# Antibody Fv mutants against the inner-membrane translocator

Target, the inner-membrane translocator: MSDYSYKHPSNVQLNKGHKHTDDFITKKYILKMLRDPQKLKSLIEEHRATPVGRAATRDHGVIQHSQDLQTLLDKLRRGSKENGFVTVCLRRHEDYRVGITTGVRGEPVEITEDSYSSEEACEHAIFLKRINRLLEEYSGEE

Starting Fv, with its heavy chain (HC) and light chain (LC) each numbered sequentially: VH: QVQLQQPGAELVKPGASVKLSCKASGYTFTEYDMHWVKQRPGHGLEWIGEIDPENGDTNYNEKIQKKATLTADKSSSTAFMQLSSLTSEDSAVYYCARTSFDYTMGVWGAGTTVTVSS VL: DILLTQSPAILSVSPGERVSFSCRASQSLEIFLHWYQQRTNGSPRLLIKYVSILASGIPSRFSGSGSGTDFTLSINSVESEDIANYYCQQTYNYPYTFGSGTKLEIK

Structure prediction before any mutation:
């Protein structure tokens, strides 16, 4: 690929355009969901019941996240790897911890004292932390 | 600046009713819910209910439903709480509080002290 | 109704000390737990929303943490202006409820 495709001002603007579009969608749709207490509660309850969507047999149904939850999850998964949250398994089926990443390849994950008995409980805890971070990031946008 | 203005005190007799006001200024009255909170000496804070000033929809604490009636007047940007059949247990400070979009009570009035005395 | 139990009822500390306030809920609240400060003769003041988010204008010495049923408000270096009652509040289910409060005193 030539330098033109990556260094052209329009290419830089296209990258900033994606960030601008993401910020617009966040303010218009995602924050509207998070700032409605009943909607926020329903999204959190849905995630606690099934932190990871699952395909299931016909007798147990297909477990998929709702469109609104999937939209929220897609937003929460984007962003800087600095101070990101990950699940760290210390003992399978017994001890799962919230870890914090540095965003620097090769640096170890900081393992916190937030301990959970299942991967799903830890994933839910991370989901709540990501919601809080997003709410805090946009707390001045009223 | 956002303000909620409440009268300082009301002295009323047992069995009577009183209508407490909360006048809003500095924001669009109909865009935010209004809450009411009771504080008796030594009893902390008790949520009474909330009203949506846009459409008049209410939610009440069922333990005190029928005691309080919440209304809102868009034209004066004023929320009201009527307390009926007053007893000494209704002697308290009553606060109005406006939510933010995230439904936390970020703006409070100074409170009205209601004293029920014969 | 969701019961919020705050302990202790009174905290007495010296200026500059770290202090922590405990709030325990009778059921899981997810993130729907908030903290208020009320000085003598004052109105309640929102300090912390959704467990850990500082409300506008609140000094950074205040912080919140916790999950599920156990929540903590902390002041990392107490100042004399922090003399007040502190209440937790839940907005997970109607009716919204407040804890019984913890009074902070300065020695």
């Amino acid at each position: 690929m030539s330098d033109y495709s990556y260094k052209h001002p329009s290419n830089v603007q296209l990258n900033k355009g994606h960030k601008h579009t993401d910020d617009f969608i966040t303010k218009k749709y995602i924050l509207k969901m998070l700032r409605d207490p009943q909607k926020l509660k329903s999204l959190i309850e849905e995630h606690r019941a099934t932190p990871v969507g699952r395909a299931a047999t016909r007798d147990h149904g297909v477990i998929q996240h709702s469109q609104d939850l999937q939209t929220l999850l897609d937003k929460l998964r984007r962003g800087s790897k600095e101070n990101g949250f990950v699940t760290v398994c210390l003992r399978r089926h017994e001890d799962y911890r919230v870890g914090i990443t540095t965003g620097v390849r090769g640096e170890p994950v900081e393992i916190t004292e937030d301990s959970y008995s299942s991967e799903e409980a830890c994933e839910h805890a991370i989901f709540l932390k990501r919601i809080n971070r997003l709410l805090e990031e946009y707390s001045g946008e009223e | 600046q956002v303000q909620l203005q409440q009268p300082g005190a009301e002295l009323v007799k047992p069995g009577a009713s009183v209508k407490l006001s909360c006048k809003a200024s500095g924001y669009t009255f109909t865009e935010y819910d209004m809450h009411w909170v009771k504080q008796r000496p030594g009893h902390g804070l008790e949520w009474i209910g909330e009203i949506d000033p846009e459409n008049g929809d209410t939610n009440y604490n069922e333990k005190i439903q029928k005691k309080a009636t919440l209304t809102a007047d868009k034209s004066s940007s004023t929320a009201f709480m009527q307390l009926s059949s007053l007893t000494s247990e209704d002697s308290a400070v009553y606060y109005c509080a406006r939510t933010s979009f995230d439904y936390t009570m970020g703006v409070w009035g100074a409170g009205t002290t209601v004293t029920v005395s014969s | 109704d969701i019961l919020l139990t705050q302990s202790p009822a009174i905290l007495s500390v010296s200026p500059g000390e770290r202090v922590s306030f405990s709030c325990r809920a009778s059921q899981s609240l997810e993130i729907f737990l908030h903290w208020y400060q009320q000085r003598t003769n004052g109105s309640p003041r929102l300090l912390i929303k959704y467990v850990s988010i500082l409300a506008s204008g609140i000094p950074s010495r205040f912080s919140g943490s916790g999950s599920g049923t156990d929540f903590t408000l902390s002041i990392n270096s107490v100042e004399s202006e922090d003399i007040a009652n502190y209440y937790c509040q839940q907005t997970y289910n109607y009716p919204y409820t407040f804890g019984s409060g913890t009074k902070l005193e300065i020695k």

All structures and binding changes here were predicted by a computational model, not measured.

## 1. LC E30D

LC E30D gave a large predicted loss against the starting Fv. In CDR-L1, Glu30 had rested against target Ile44, formed a salt bridge with Arg48 and hydrogen bonded to His124. The mutant could not be placed reliably. Aspartate keeps the charge but is one methylene shorter, so reach probably mattered.

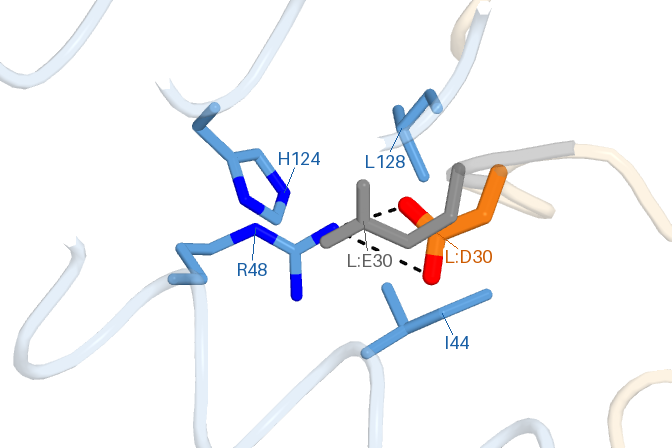
LC E30D, with the old side chain in gray, the new one in orange, and target Ile44, Arg48, His124 and Leu128 in blue. Throughout, dashed lines are the polar contacts of just the one model drawn; the discussion ignores those that don't recur across predictions.

## 2. LC I31D

Computed binding went down sharply with LC I31D. Ile31, also in CDR-L1, had packed against target Ile44 and Leu128, whereas the mutant had no dependable binding pose. A short, charged side chain would probably be costly to desolvate beside these hydrophobic residues.

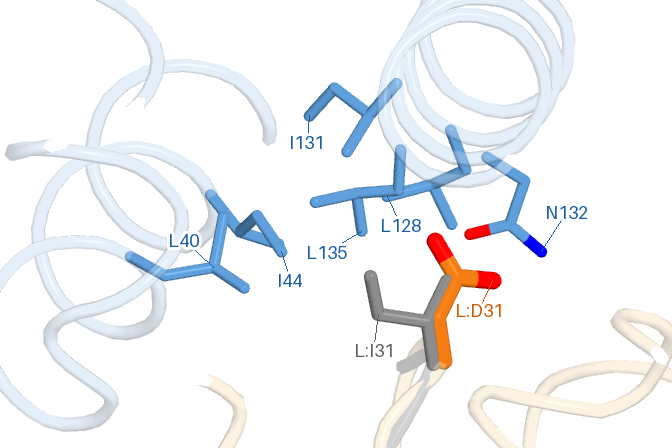
LC I31D laid onto the earlier pose, near target Leu40, Ile44, Leu128 and Ile131.

## 3. LC I31H

LC I31H was predicted to impair binding severely. The modelled complex was too uncertain to assign new contacts. A flat, polar imidazole may be a poor substitute for isoleucine against target Ile44 and Leu128.

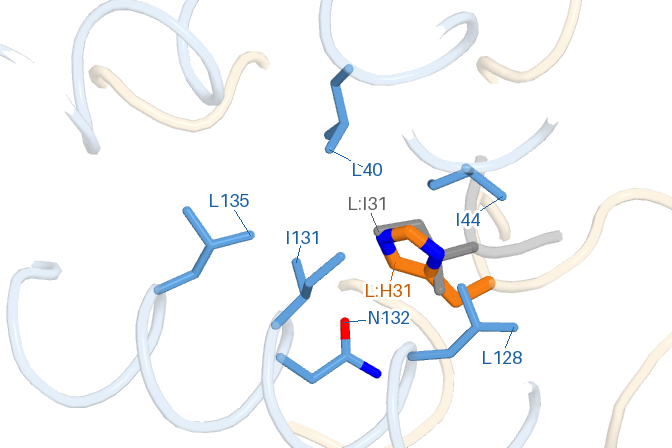
LC I31H with target Leu40, Ile44, Leu128 and Ile131.

## 4. LC E30N

Predicted affinity was far lower for LC E30N, and no trustworthy pose emerged. Asparagine can hydrogen bond, but it lacks both the charge and the length that presumably let glutamate engage target Arg48 and His124 together.

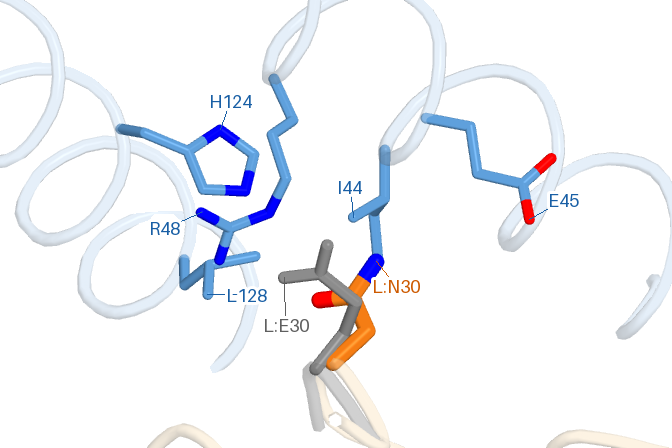
LC E30N laid onto the earlier pose, near target Ile44, Arg48 and His124.

## 5. LC N93K

LC N93K was predicted to be deleterious. Asn93 in CDR-L3 had hydrogen bonded to target Lys41, which the new lysine only grazed. Replacing a hydrogen-bond acceptor with a like charge probably explained the loss.

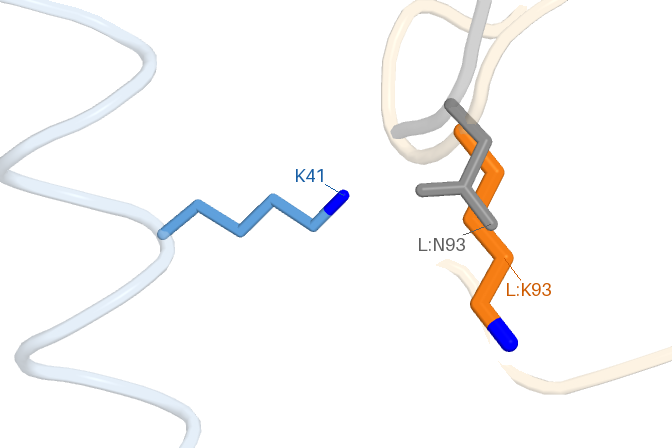
LC N93K beside target Lys41.

## 6. LC I53D

A large predicted loss followed LC I53D. In CDR-L2, Ile53 had lain against Asn132, Leu135 and Glu136 on a target helix. The mutant's placement was uncertain, but aspartate would remove nonpolar surface and could repel target Glu136.

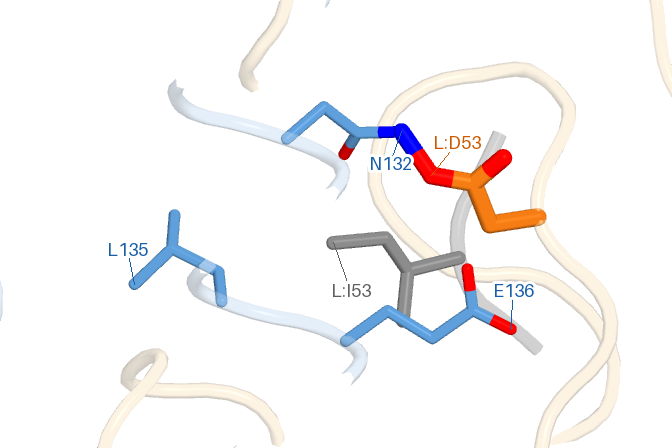
LC I53D with target Asn132, Leu135 and Glu136.

## 7. LC Y92F

With LC Y92F, computed binding went down steeply. Tyr92 in CDR-L3 had packed against target Lys41, made a backbone hydrogen bond to it, and hydrogen bonded to Glu45. The mutant gave no reliable pose. Phenylalanine lacks only the hydroxyl, suggesting that the bond to target Glu45 was important.

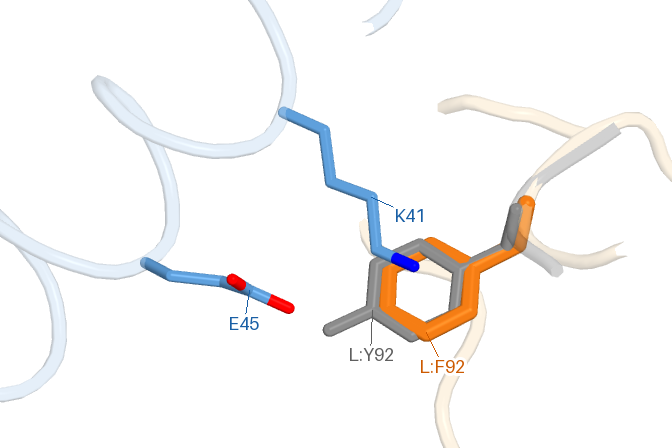
LC Y92F with target Lys41 and Glu45.

## 8. HC Y103H

HC Y103H was predicted to improve binding, and this mutant replaced the starting Fv as the current lead. In CDR-H3, histidine sat against target Pro37 as tyrosine had, while LC Tyr50 gained packing with target Leu135. The smaller ring may have let the Fv settle more closely, although the local contact alone did not explain the gain.

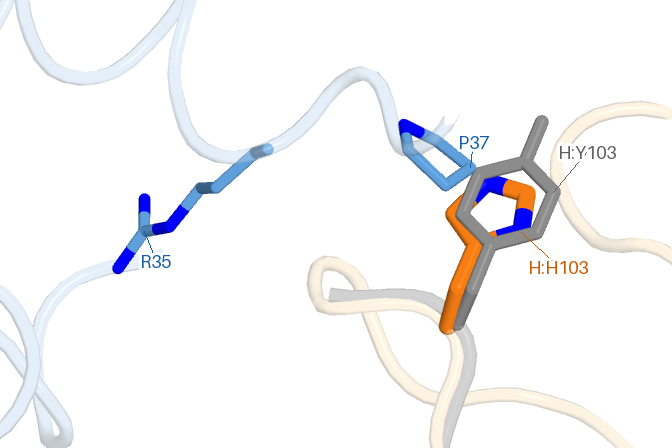
HC Y103H with target Arg35 and Pro37.

## 9. LC S52D

Adding LC S52D to the current lead made predicted affinity much lower. Ser52 in CDR-L2 had only brushed target Asn132, whereas aspartate hydrogen bonded to it. These contacts did not account for the loss.

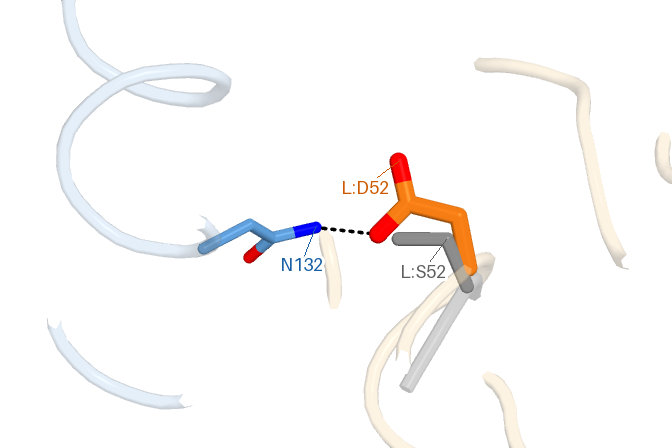
LC S52D beside target Asn132.

## 10. LC I31E

LC I31E was predicted to be roughly neutral and was not kept. Position 31 traded packing with target Ile44 and Leu128 for a salt bridge to Arg48 and a hydrogen bond to His124, and the pose shifted.

LC Glu30 lost its contacts with target Ile44 and His124, and LC Phe32 came away from target Leu40. Meanwhile, HC Val2 and Tyr27 met target Glu141 and Gly140, respectively, and HC Glu31 made a backbone hydrogen bond to target Arg35. Glutamate, longer than aspartate, apparently reached polar partners in an arrangement whose gains offset its losses.

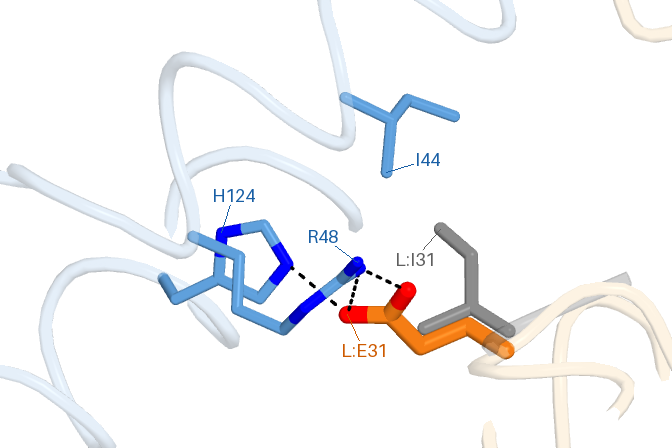
LC I31E with target Ile44, Arg48 and His124, the old binder laid onto the new pose.

## 11. LC I31V

LC I31V was predicted to be strongly deleterious. Valine only skimmed target Ile44, Arg48, His124 and Leu128. The Fv moved, and LC Glu30 lost its packing, salt bridge and hydrogen bond. New backbone hydrogen bonds from HC Thr30 and Glu31 to target Arg35, and packing of HC Phe101 against target Leu135, did not compensate. Isoleucine's extra carbon may have helped seat CDR-L1.

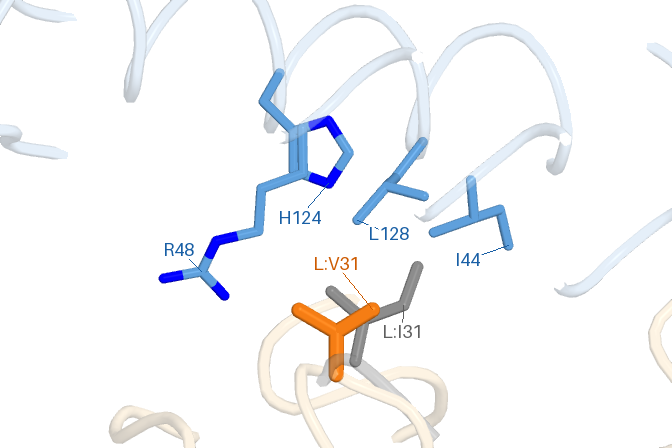
LC I31V with target Ile44, Arg48, His124 and Leu128, the old binder laid onto the new pose.

## 12. LC I31T

LC I31T produced a large predicted loss. Threonine hydrogen bonded to target Asn132 instead of packing against Ile44 and Leu128, and LC Ile53 lost its packing with target Leu135. The polar bond was apparently a poor exchange for the hydrophobic contacts.

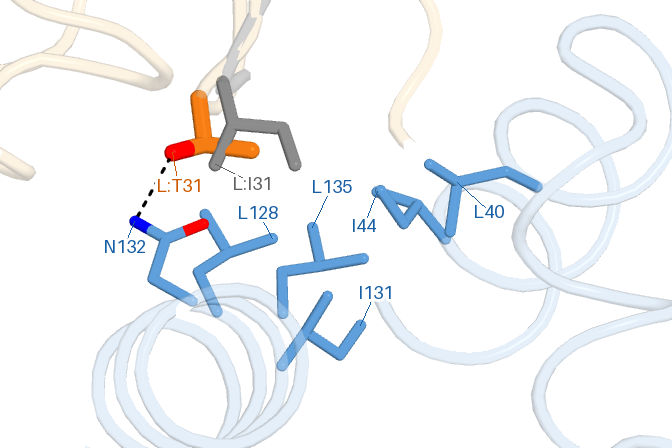
LC I31T with target Ile44, Leu128, Asn132 and Leu135.

## 13. HC F101K

Computed binding went up with HC F101K, which joined HC Y103H in the current lead. Both phenylalanine and lysine at this CDR-H3 position lay against target Arg35 and Glu142, so the contacts did not explain the gain. A positive charge near Glu142 might have helped, but no salt bridge was seen.

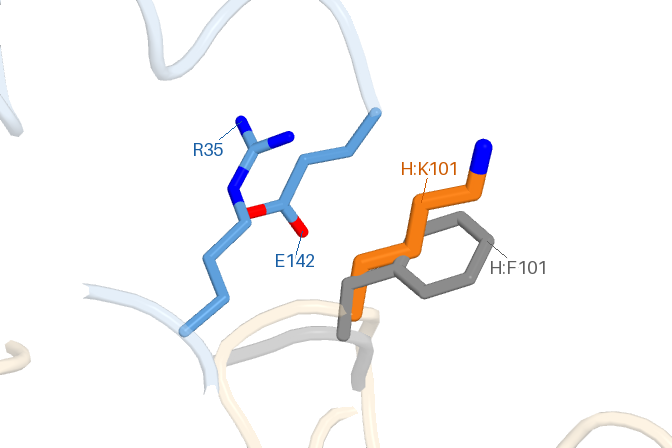
HC F101K with target Arg35 and Glu142.

## 14. HC D102H

HC D102H left predicted affinity about level with the current lead and was set aside. Asp102 in CDR-H3 had scarcely reached target Arg35, while histidine packed against Arg35, Leu135 and Ser139. LC Tyr50 also picked up target Leu40. Why the broader contact brought no benefit was unclear.

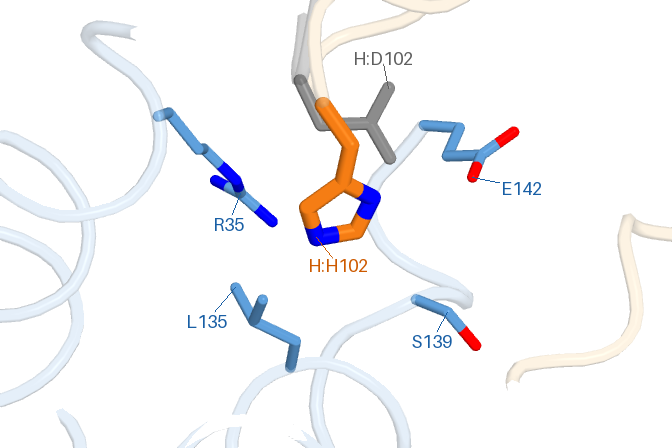
HC D102H with target Arg35, Leu135, Ser139 and Glu142.

## 15. LC N93D

LC N93D was predicted to be about neutral and was not carried forward. The hydrogen bond to target Lys41 became a salt bridge, while HC Lys101 came close to the like charge of target Arg35. These effects may have cancelled. Together with LC N93K, this suggested that position 93 needed to offer the target lysine an oxygen, charged or not.

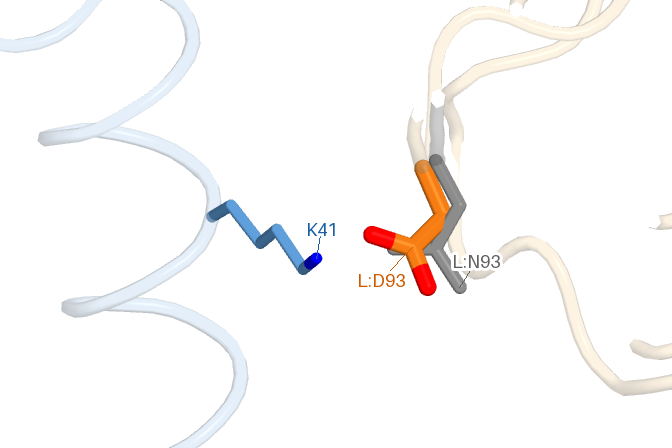
LC N93D beside target Lys41.

## 16. LC S52D

LC S52D, now made on a lead that included HC F101K, left computed binding essentially unchanged and was not kept. Here serine already hydrogen bonded to target Asn132, and aspartate did the same. The contrast with mutant 9 could reflect the different background or variability in the prediction.

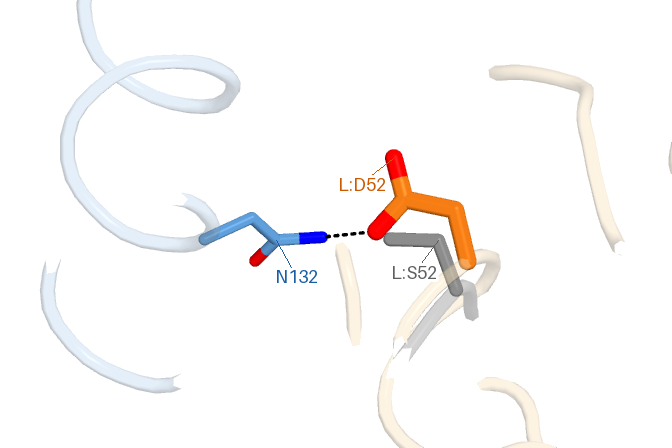
LC S52D next to target Asn132.

## 17. LC S52L

LC S52L was predicted to impair binding greatly. Leucine pressed against target Asn132 in place of serine's hydrogen bond. A bulky nonpolar group probably suited this amide poorly.

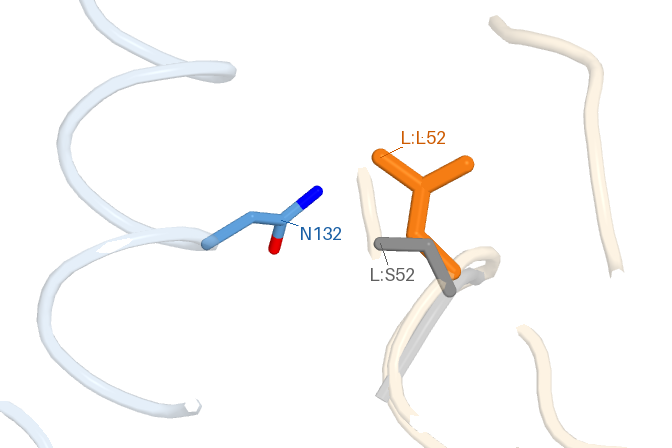
LC S52L beside target Asn132.

## Overall best design

Mutant 13, carrying HC Y103H and HC F101K, remained the best, with a confidently modelled interface and a large predicted gain over the start.

Its sequence: VH: QVQLQQPGAELVKPGASVKLSCKASGYTFTEYDMHWVKQRPGHGLEWIGEIDPENGDTNYNEKIQKKATLTADKSSSTAFMQLSSLTSEDSAVYYCARTSKDHTMGVWGAGTTVTVSS VL: DILLTQSPAILSVSPGERVSFSCRASQSLEIFLHWYQQRTNGSPRLLIKYVSILASGIPSRFSGSGSGTDFTLSINSVESEDIANYYCQQTYNYPYTFGSGTKLEIK

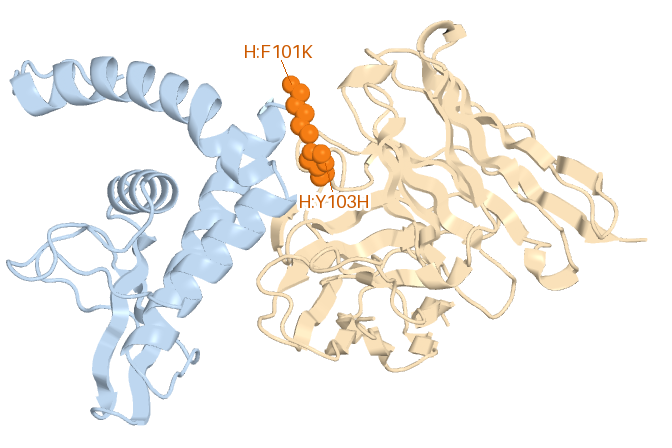
The whole final complex, with the target in pale blue, the Fv in pale orange, and the side chains changed by HC F101K and Y103H as orange spheres.

## What the predictions favor

The light chain carried most of the modelled interface. In CDR-L1, the predictions favor a long acid at position 30 for target Arg48 and His124, and isoleucine at 31 for target Ile44 and Leu128. Of the replacements tried at 31, only glutamate was tolerated, in a shifted pose. They also favor hydrophobic LC Ile53 against target Leu135, the LC Tyr92 hydroxyl for target Glu45, asparagine or aspartate at LC 93 for target Lys41, and small, polar LC Ser52 beside target Asn132. LC Phe32 and Tyr50 supplied aromatic packing but were never varied.

The predicted gains came from CDR-H3, with lysine favored over phenylalanine at 101, beside target Arg35 and Glu142, and histidine over tyrosine at 103. In the final model, HC His103 rested against target Pro37 and hydrogen bonded to the Arg35 backbone.

On the LC, the predictions argue against shortening Glu30 or Ile31, placing histidine at 31, removing the Tyr92 hydroxyl, or introducing lysine at 93, aspartate at 53 or leucine at 52. Aspartate at 52 was neutral at best.